# Mutations in a minibinder against 40S ribosomal protein S12

A lone tyrosine sits among leucines, alanines and charged side chains in a mostly helical site on eukaryotic 40S ribosomal protein S12, the target of a 94-residue minibinder. All structures and binding outcomes here are computed predictions, not measurements.

Target sequence: MDKNVESDVEENNAPEVAEEVEAPTDAPKGQMSVLDALKGVLKLALMHDGLARGLREASKALDRRQAHMCVLNEQCEEEAYKKLVIALCSEHKIPLIKVPDGKQLGEWAGLCVLDREGNARKVVNCSCVVVKDWGEESQERSILLNYFQTEQ

Starting binder: LTPAQQDRAFDQAMEYLAEAEPLARPYADRYREGFRRGRRRGGSLEEMLRELRREMRRVYDEARRELGPAAFKLPFDEQADLLEVAIRFYARQQ

In silico complex, binder last:
């Protein structure tokens, strides 16, 4: 049925959603994965101009205590910025999800052009996204907030 | 914060900048002096960071004039924002 959402969980700093997470044994059919929820949350925040995109803007937003959550591309080459973002999230208790695909993050954050069929083109790799304004309420946000509470 | 705590925060933050931009390392003493000059002029961390940013701008412009466009790997704003954010972080950790 609703097939495996597989998690690639790393020590403390790896988001469960870095990969498709396993299918839960007793999960209701059609339960939205954490990755699907993340995509939806980023879409709604983008529509309300609520994203800080890129390591420089994200680190400033975290420093200014404007962040509700942070998404970090684990393969980002800017190690000093990445370390700083992680440290700021820890200090301010900002939920942090690490993802393995910066192109996918760029697409979700709107760093792309959509073709006639709605497919992303000219996707810019994105190293970090901070949500400053959730936008509208959504099931996606509820799923993410619950995920953060259980990840403690 | 005491001046010693502020200086420790600067030194810790400078290591982040030097990792991201190794070509900034020779200028660390000039940046530190800019930071301290801000303290002498008004004492608030924000004034120290403003004076630091001014000194970093002077260094950036001077180095590009003397060594060309490749004097630094990172654009000015990336270096300045990194150092500033890191200083605020470490200041809070003292």

That tyrosine, target Tyr81, forms a nonpolar patch with Ala80, Leu84, Ala87 and Leu88. Around it lie the target's basic Arg56, Lys60 and Lys83 and acidic Asp63, Glu78 and Glu91. The starting binder meets this surface mainly through helix 4, with Tyr16 and Glu19 contributing from helix 1. Each variant is made from the best design so far and compared with it.

Variant 1. Against the starting design, p.Phe89Asn likely loses on binding by a wide margin. Binder Phe89, in helix 4, rests against target Ala87, Leu88 and Glu91, whereas the asparagine variant cannot be placed reliably on the target. A small polar amide is probably a poor substitute for a ring that covers nonpolar surface.

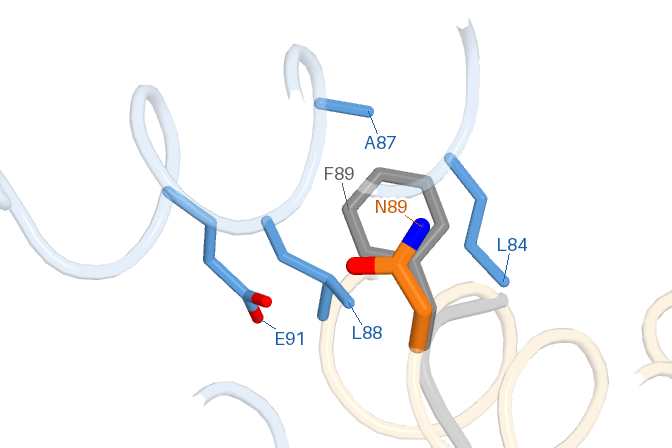
The p.Phe89Asn variant on the earlier pose, with the old side chain gray, the new one orange, and target Leu84, Ala87, Leu88 and Glu91 blue. The close-ups each come from a single predicted structure, whose polar contacts are dashed; some don't hold up in repeat predictions, and the text doesn't count them.

Variant 2. In the modelled complex, the variant with p.Glu78Asp and p.Arg88Val binds far less favorably than the starting design. Beforehand, binder Glu78 makes a backbone hydrogen bond with target Tyr81, and binder Arg88 forms a salt bridge with target Asp63. No dependable arrangement emerges afterward. Valine cannot pair with an acid, but either helix 4 mutation could be responsible.

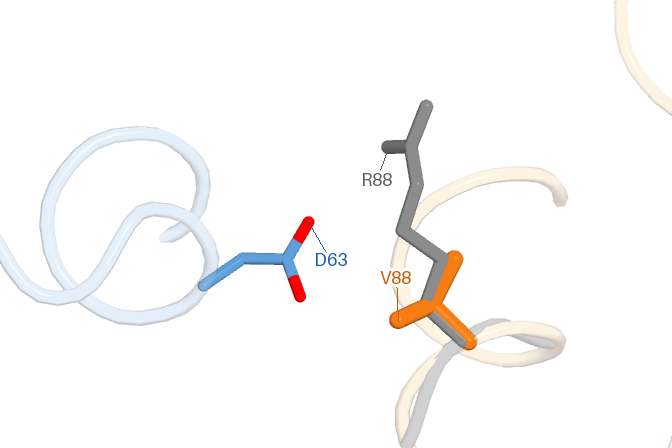
The p.Arg88Val mutation beside target Asp63, overlaid on the earlier pose.

Variant 3. On its own, p.Arg88Lys is expected to lower affinity sharply. Lysine keeps both the packing and the salt bridge with target Asp63, so the contacts do not explain the loss. Arginine's flat guanidinium group may offer a hydrogen-bonding geometry that a single amine lacks.

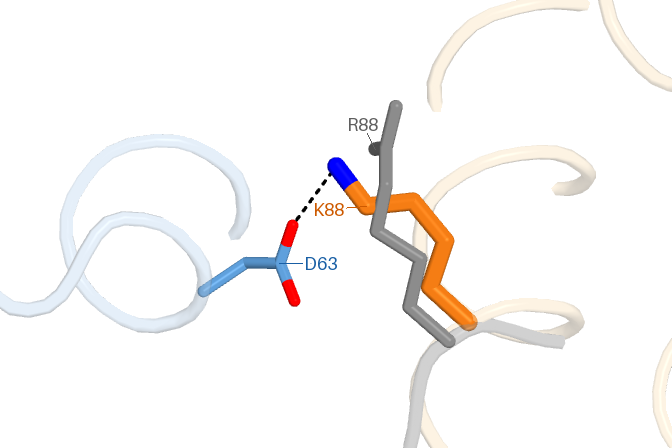
The p.Arg88Lys mutation with target Asp63.

Variant 4. Together, p.Leu74Arg and p.Phe89Tyr likely win on binding against the starting design. In a binder loop, Leu74 has no lasting contact, whereas Arg74 forms a salt bridge with target Glu78. Binder Tyr89 keeps the ring against target Ala87, Leu88 and Glu91, while binder Arg88 loses its packing against target Asp63. The gain could come from the new charge pair, the added hydroxyl or both. Both mutations are carried forward.

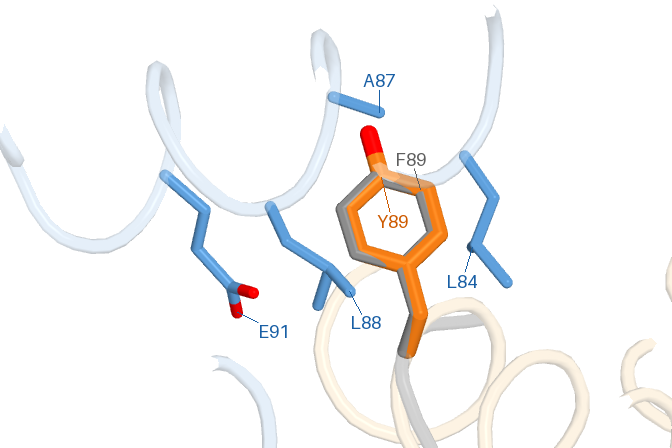
The p.Phe89Tyr mutation with target Leu84, Ala87, Leu88 and Glu91.

Variant 5. In simulation, the p.Asp81Tyr variant binds much less favorably than the best design so far. Binder Asp81, in helix 4, forms salt bridges with both target Arg56 and Lys60. With tyrosine there, the binder finds no convincing position, plausibly because a bulky neutral ring leaves both positive charges without their partner.

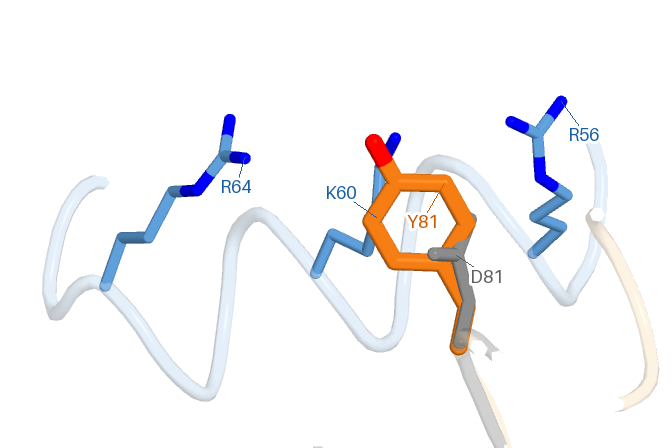
The p.Asp81Tyr variant on the earlier pose, with target Arg56, Lys60 and Arg64.

Variant 6. The helix 1 mutation p.Ala20Arg is expected to reduce affinity greatly. Binder Ala20 only grazes target Ala80, while arginine reaches target Leu55 and forms a salt bridge with target Glu78. However, target Lys83 loses its packing with binder Tyr16 and its salt bridge with binder Glu19. The long side chain may gain its contacts by shifting helix 1.

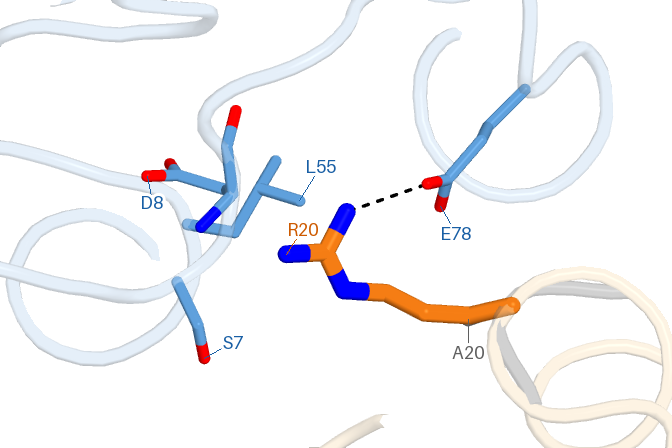
The p.Ala20Arg mutation near target Leu55 and Glu78, with the old binder overlaid on the new pose.

Variant 7. The pair p.Leu82Tyr and p.Gln93Ala likely loses heavily to the best design so far. In helix 4, binder Leu82 touches target Tyr81. Tyrosine adds packing against target Ala80 and Leu84 and a hydrogen bond to the Ala80 backbone. Alanine, however, removes the hydrogen bond from binder Gln93 to target Glu91, and a salt bridge between binder Asp77 and target Arg56 also disappears. The effects of the two mutations cannot be separated here.

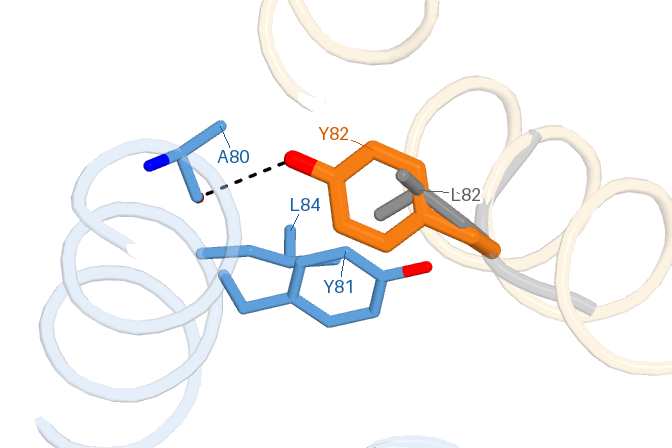
The p.Leu82Tyr mutation with target Ala80, Tyr81 and Leu84.

Variant 8. With p.Glu19Gln and p.Asp81Pro, modelled binding is far less favorable than for the best design so far. Binder Glu19 pairs with target Lys83, and binder Asp81 with target Arg56 and Lys60. Without these two acids, no trustworthy complex is predicted. Lost charge pairing is a likely cause, and proline may also distort helix 4.

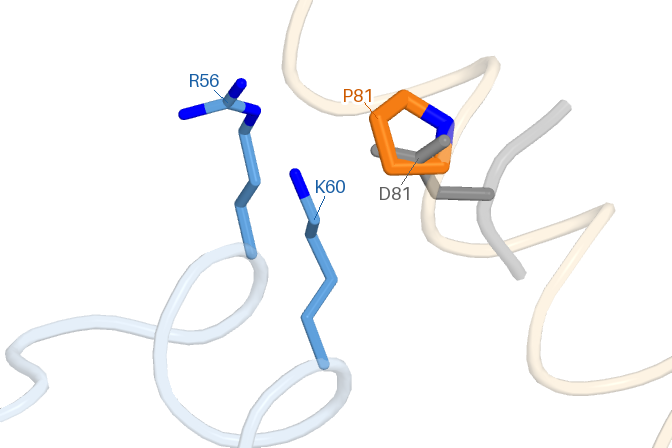
The p.Asp81Pro mutation with target Arg56 and Lys60.

Variant 9. Combining p.Val85Asp with p.Gln93Tyr is expected to weaken binding severely. Binder Val85, in helix 4, nestles among target Lys60, Asp63 and Leu84, and binder Gln93 hydrogen-bonds to target Glu91. The variant's placement is too uncertain to assign new contacts. An aspartate beside a leucine and another acid is probably unfavorable, though the loss of glutamine may contribute.

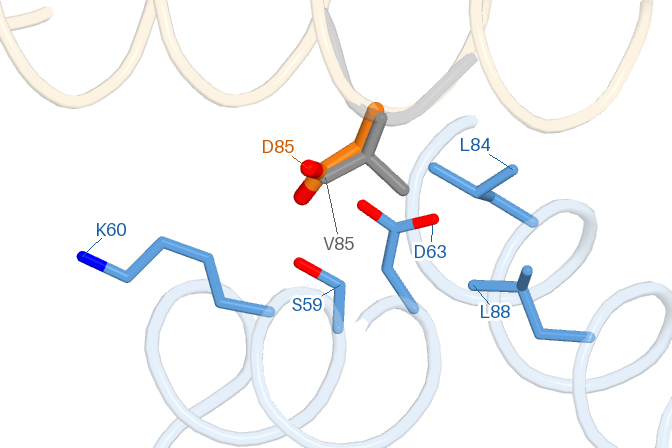
The p.Val85Asp mutation on the earlier pose, with target Ser59, Lys60, Asp63, Leu84 and Leu88.

Variant 10. Against the best design so far, p.Val85Asn with p.Tyr89Asn likely falls far behind on binding. Between them, binder Val85 and Tyr89 cover target Leu84, Ala87 and Leu88, and two small amides in their place yield no reliable complex. This agrees with variant 1, but since asparagine at binder position 89 is damaging there by itself, the cost at position 85 is unknown.

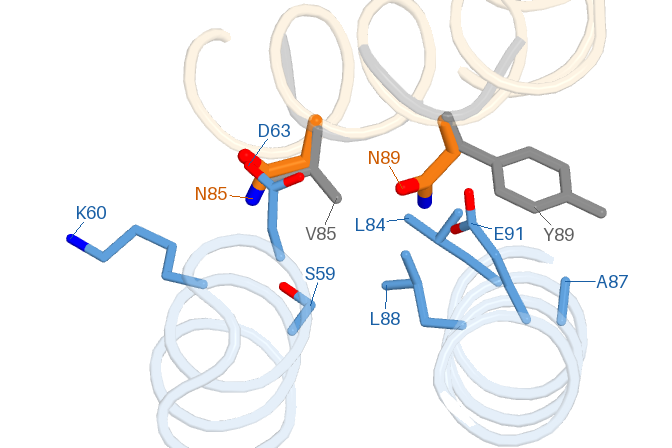
The p.Val85Asn and p.Tyr89Asn mutations on the earlier pose, with target residues including Asp63, Leu84, Leu88 and Glu91.

Variant 11. In simulation, the p.Arg74Asn variant binds about as favorably as the best design so far. The binder loop gives up its salt bridge with target Glu78, and asparagine makes no persistent contact. The bridge therefore seems to add little, which points toward binder Tyr89 as the source of the gain in variant 4, although removing Leu74 might also matter. Binder Arg74 is retained.

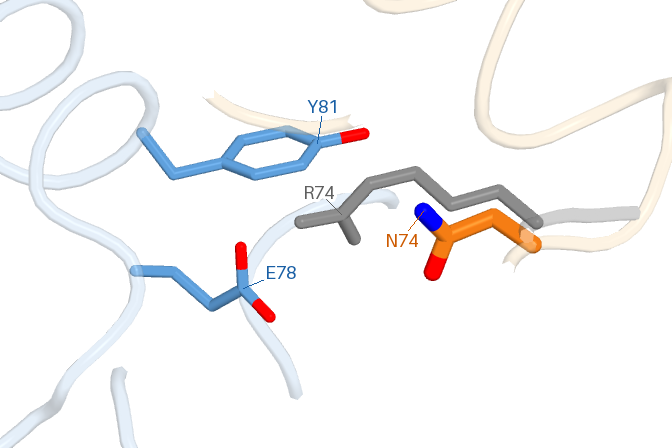
The p.Arg74Asn mutation with target Glu78 and Tyr81.

Variant 12. The mutation p.Leu82Trp is expected to leave affinity essentially intact. Leucine contacts target Tyr81, while tryptophan spreads across target Ala80, Tyr81 and Leu84. There appears to be room for a large ring, but the wider contact brings no clear predicted benefit, and binder Leu82 stays.

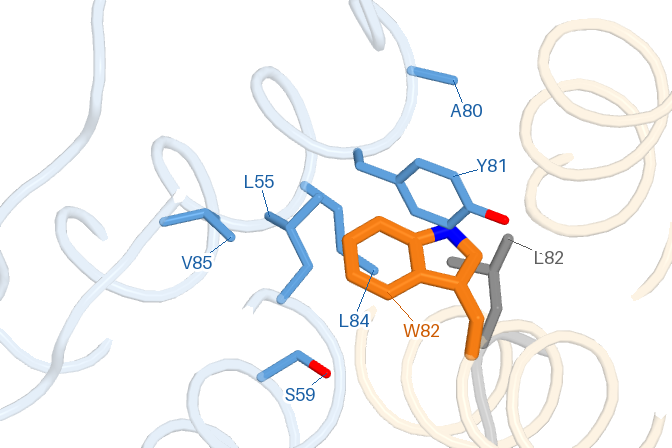
The p.Leu82Trp mutation with target residues including Ala80, Tyr81 and Leu84.

Variant 13. Together, p.Leu82Ile and p.Gln93Arg likely lose by a large margin to the best design so far. Isoleucine still lies against target Tyr81, but arginine only brushes target Glu91, where glutamine makes a hydrogen bond. Variant 7 loses the same bond, suggesting that it matters and that an opposite charge is no substitute. A cost from isoleucine's branched shape remains possible, and binder Arg92 also loses its packing against target Glu91.

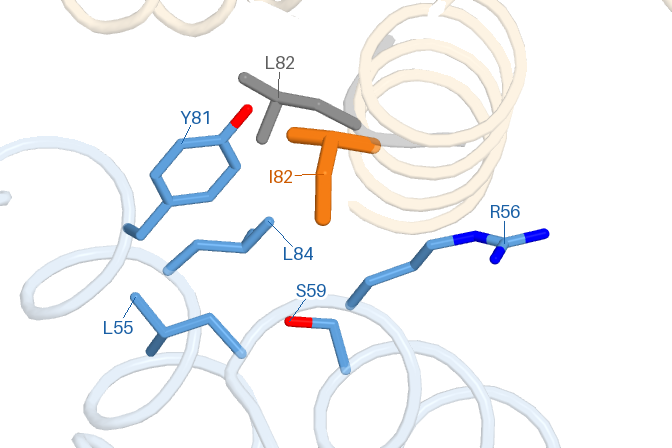
The p.Leu82Ile mutation with target Leu55, Arg56, Ser59, Tyr81 and Leu84.

Variant 14. The variant with p.Asp81Glu and p.Tyr89Gln is computed to bind far less favorably than the best design so far. The original binder residues engage target Arg56 and Lys60 and the surface around target Leu88, respectively, while the variant has no well-defined placement. Because glutamate keeps the charge, the missing ring is a natural suspect, but the longer acid may also fit poorly.

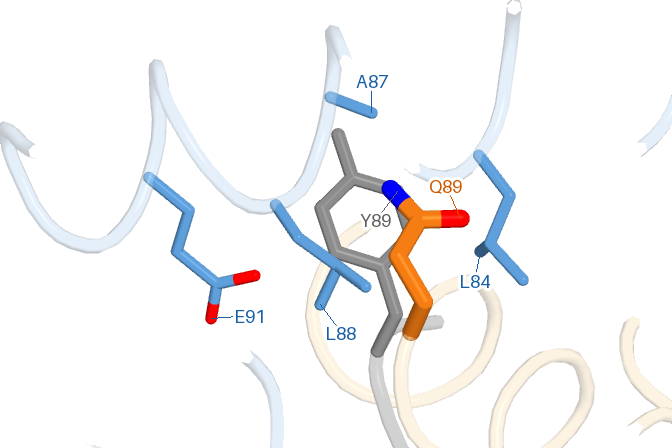
The p.Tyr89Gln mutation with target Leu84, Ala87, Leu88 and Glu91.

Variant 15. In helix 1, p.Tyr16Leu is expected to raise affinity over the best design so far. Binder Tyr16 lies against target Ala80, Lys83 and Leu84, and leucine keeps only the two nonpolar partners. The salt bridge from binder Asp77 to target Arg56 is also lost. Contacts alone do not explain the gain, though a smaller aliphatic side chain may sit more comfortably on this patch. The mutation is carried forward.

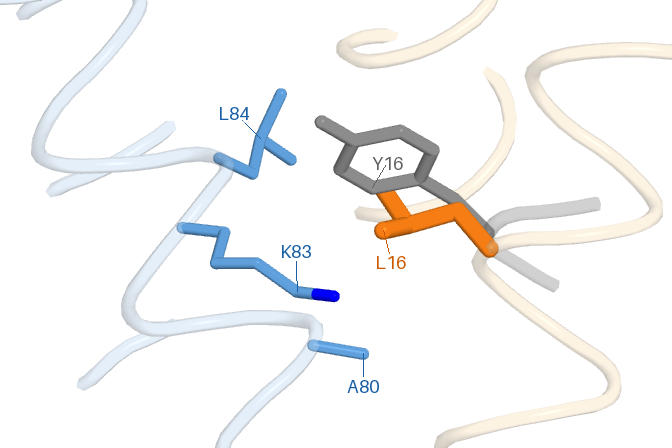
The p.Tyr16Leu mutation with target Ala80, Lys83 and Leu84.

Variant 16. Against the best design so far, p.Asp77Glu likely ties on binding. Binder Asp77, in helix 4, now scarcely reaches target Arg56, and the longer glutamate restores the salt bridge. It may add little because binder Asp81 already pairs with that arginine. The aspartate is kept.

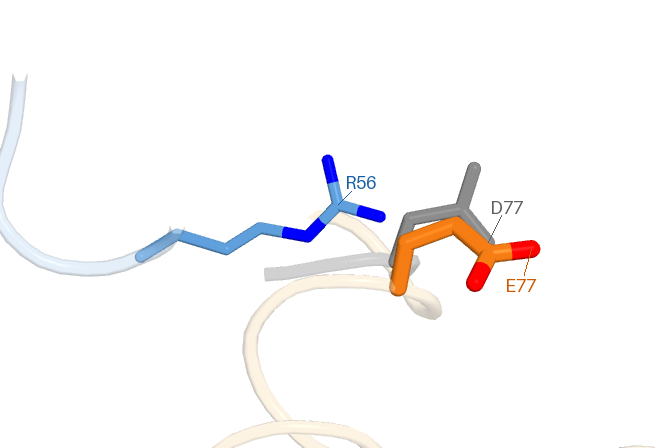
The p.Asp77Glu mutation with target Arg56.

Variant 17. In the modelled complex, the variant with p.Tyr89Arg and p.Arg92Tyr binds much less favorably than the best design so far. Binder Arg89 touches target Ala87 and pairs with Glu91, but lacks the ring's contact with target Leu88. Binder Tyr92 gives up salt bridges with target Asp63 and Glu91 and only skims Arg65. The swap removes a like-charge approach to target Arg65, which apparently does not offset these losses.

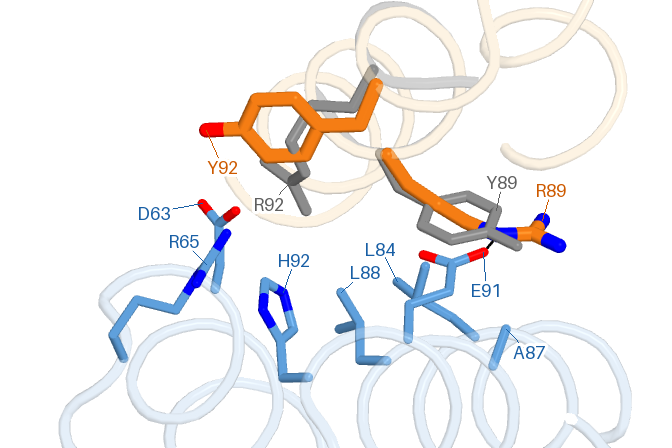
The p.Tyr89Arg and p.Arg92Tyr mutations with target residues including Asp63, Arg65, Ala87, Leu88 and Glu91.

The best design overall is variant 15, which carries p.Tyr16Leu, p.Leu74Arg and p.Phe89Tyr. It is predicted to bind far better than the starting design, and its interface is modelled with confidence.

Final binder: LTPAQQDRAFDQAMELLAEAEPLARPYADRYREGFRRGRRRGGSLEEMLRELRREMRRVYDEARRELGPAAFKRPFDEQADLLEVAIRYYARQQ

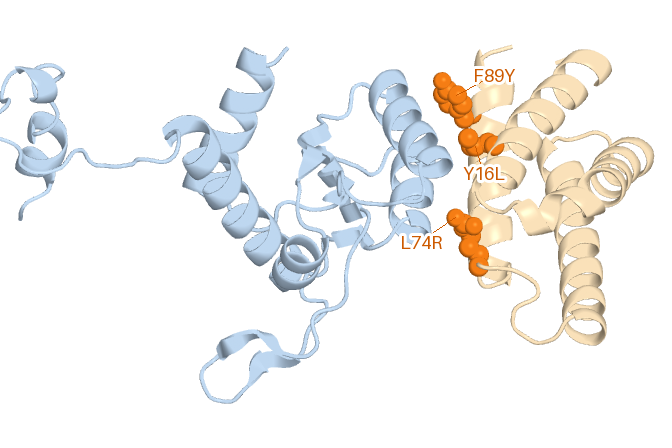
The final complex, with the target pale blue, the binder pale orange and side chains that differ from the start as orange spheres.

The predictions favor a binder that covers the target's nonpolar patch and matches the charges around it. Single mutations give the clearest evidence. Binder position 89 favors an aromatic ring over target Ala87 and Leu88, and binder position 16 favors leucine rather than tyrosine against target Ala80 and Leu84. Binder Asp81 suits target Arg56 and Lys60, while binder Arg88 suits target Asp63 much better than lysine does.

Combined mutations give weaker support for keeping the binder's nonpolar Val85, its Glu19 opposite target Lys83, its Arg92 between target Asp63 and Glu91, and its Gln93 hydrogen bond to target Glu91. The binder has some freedom at positions 74, 77 and 82, which accept asparagine, glutamate and tryptophan, respectively.

The predictions disfavor small polar or charged side chains over the nonpolar patch, removal of the central charge pairs, and arginine at binder position 20. On this target they reward preserving the core contacts of helix 4 more consistently than adding salt bridges at the rim.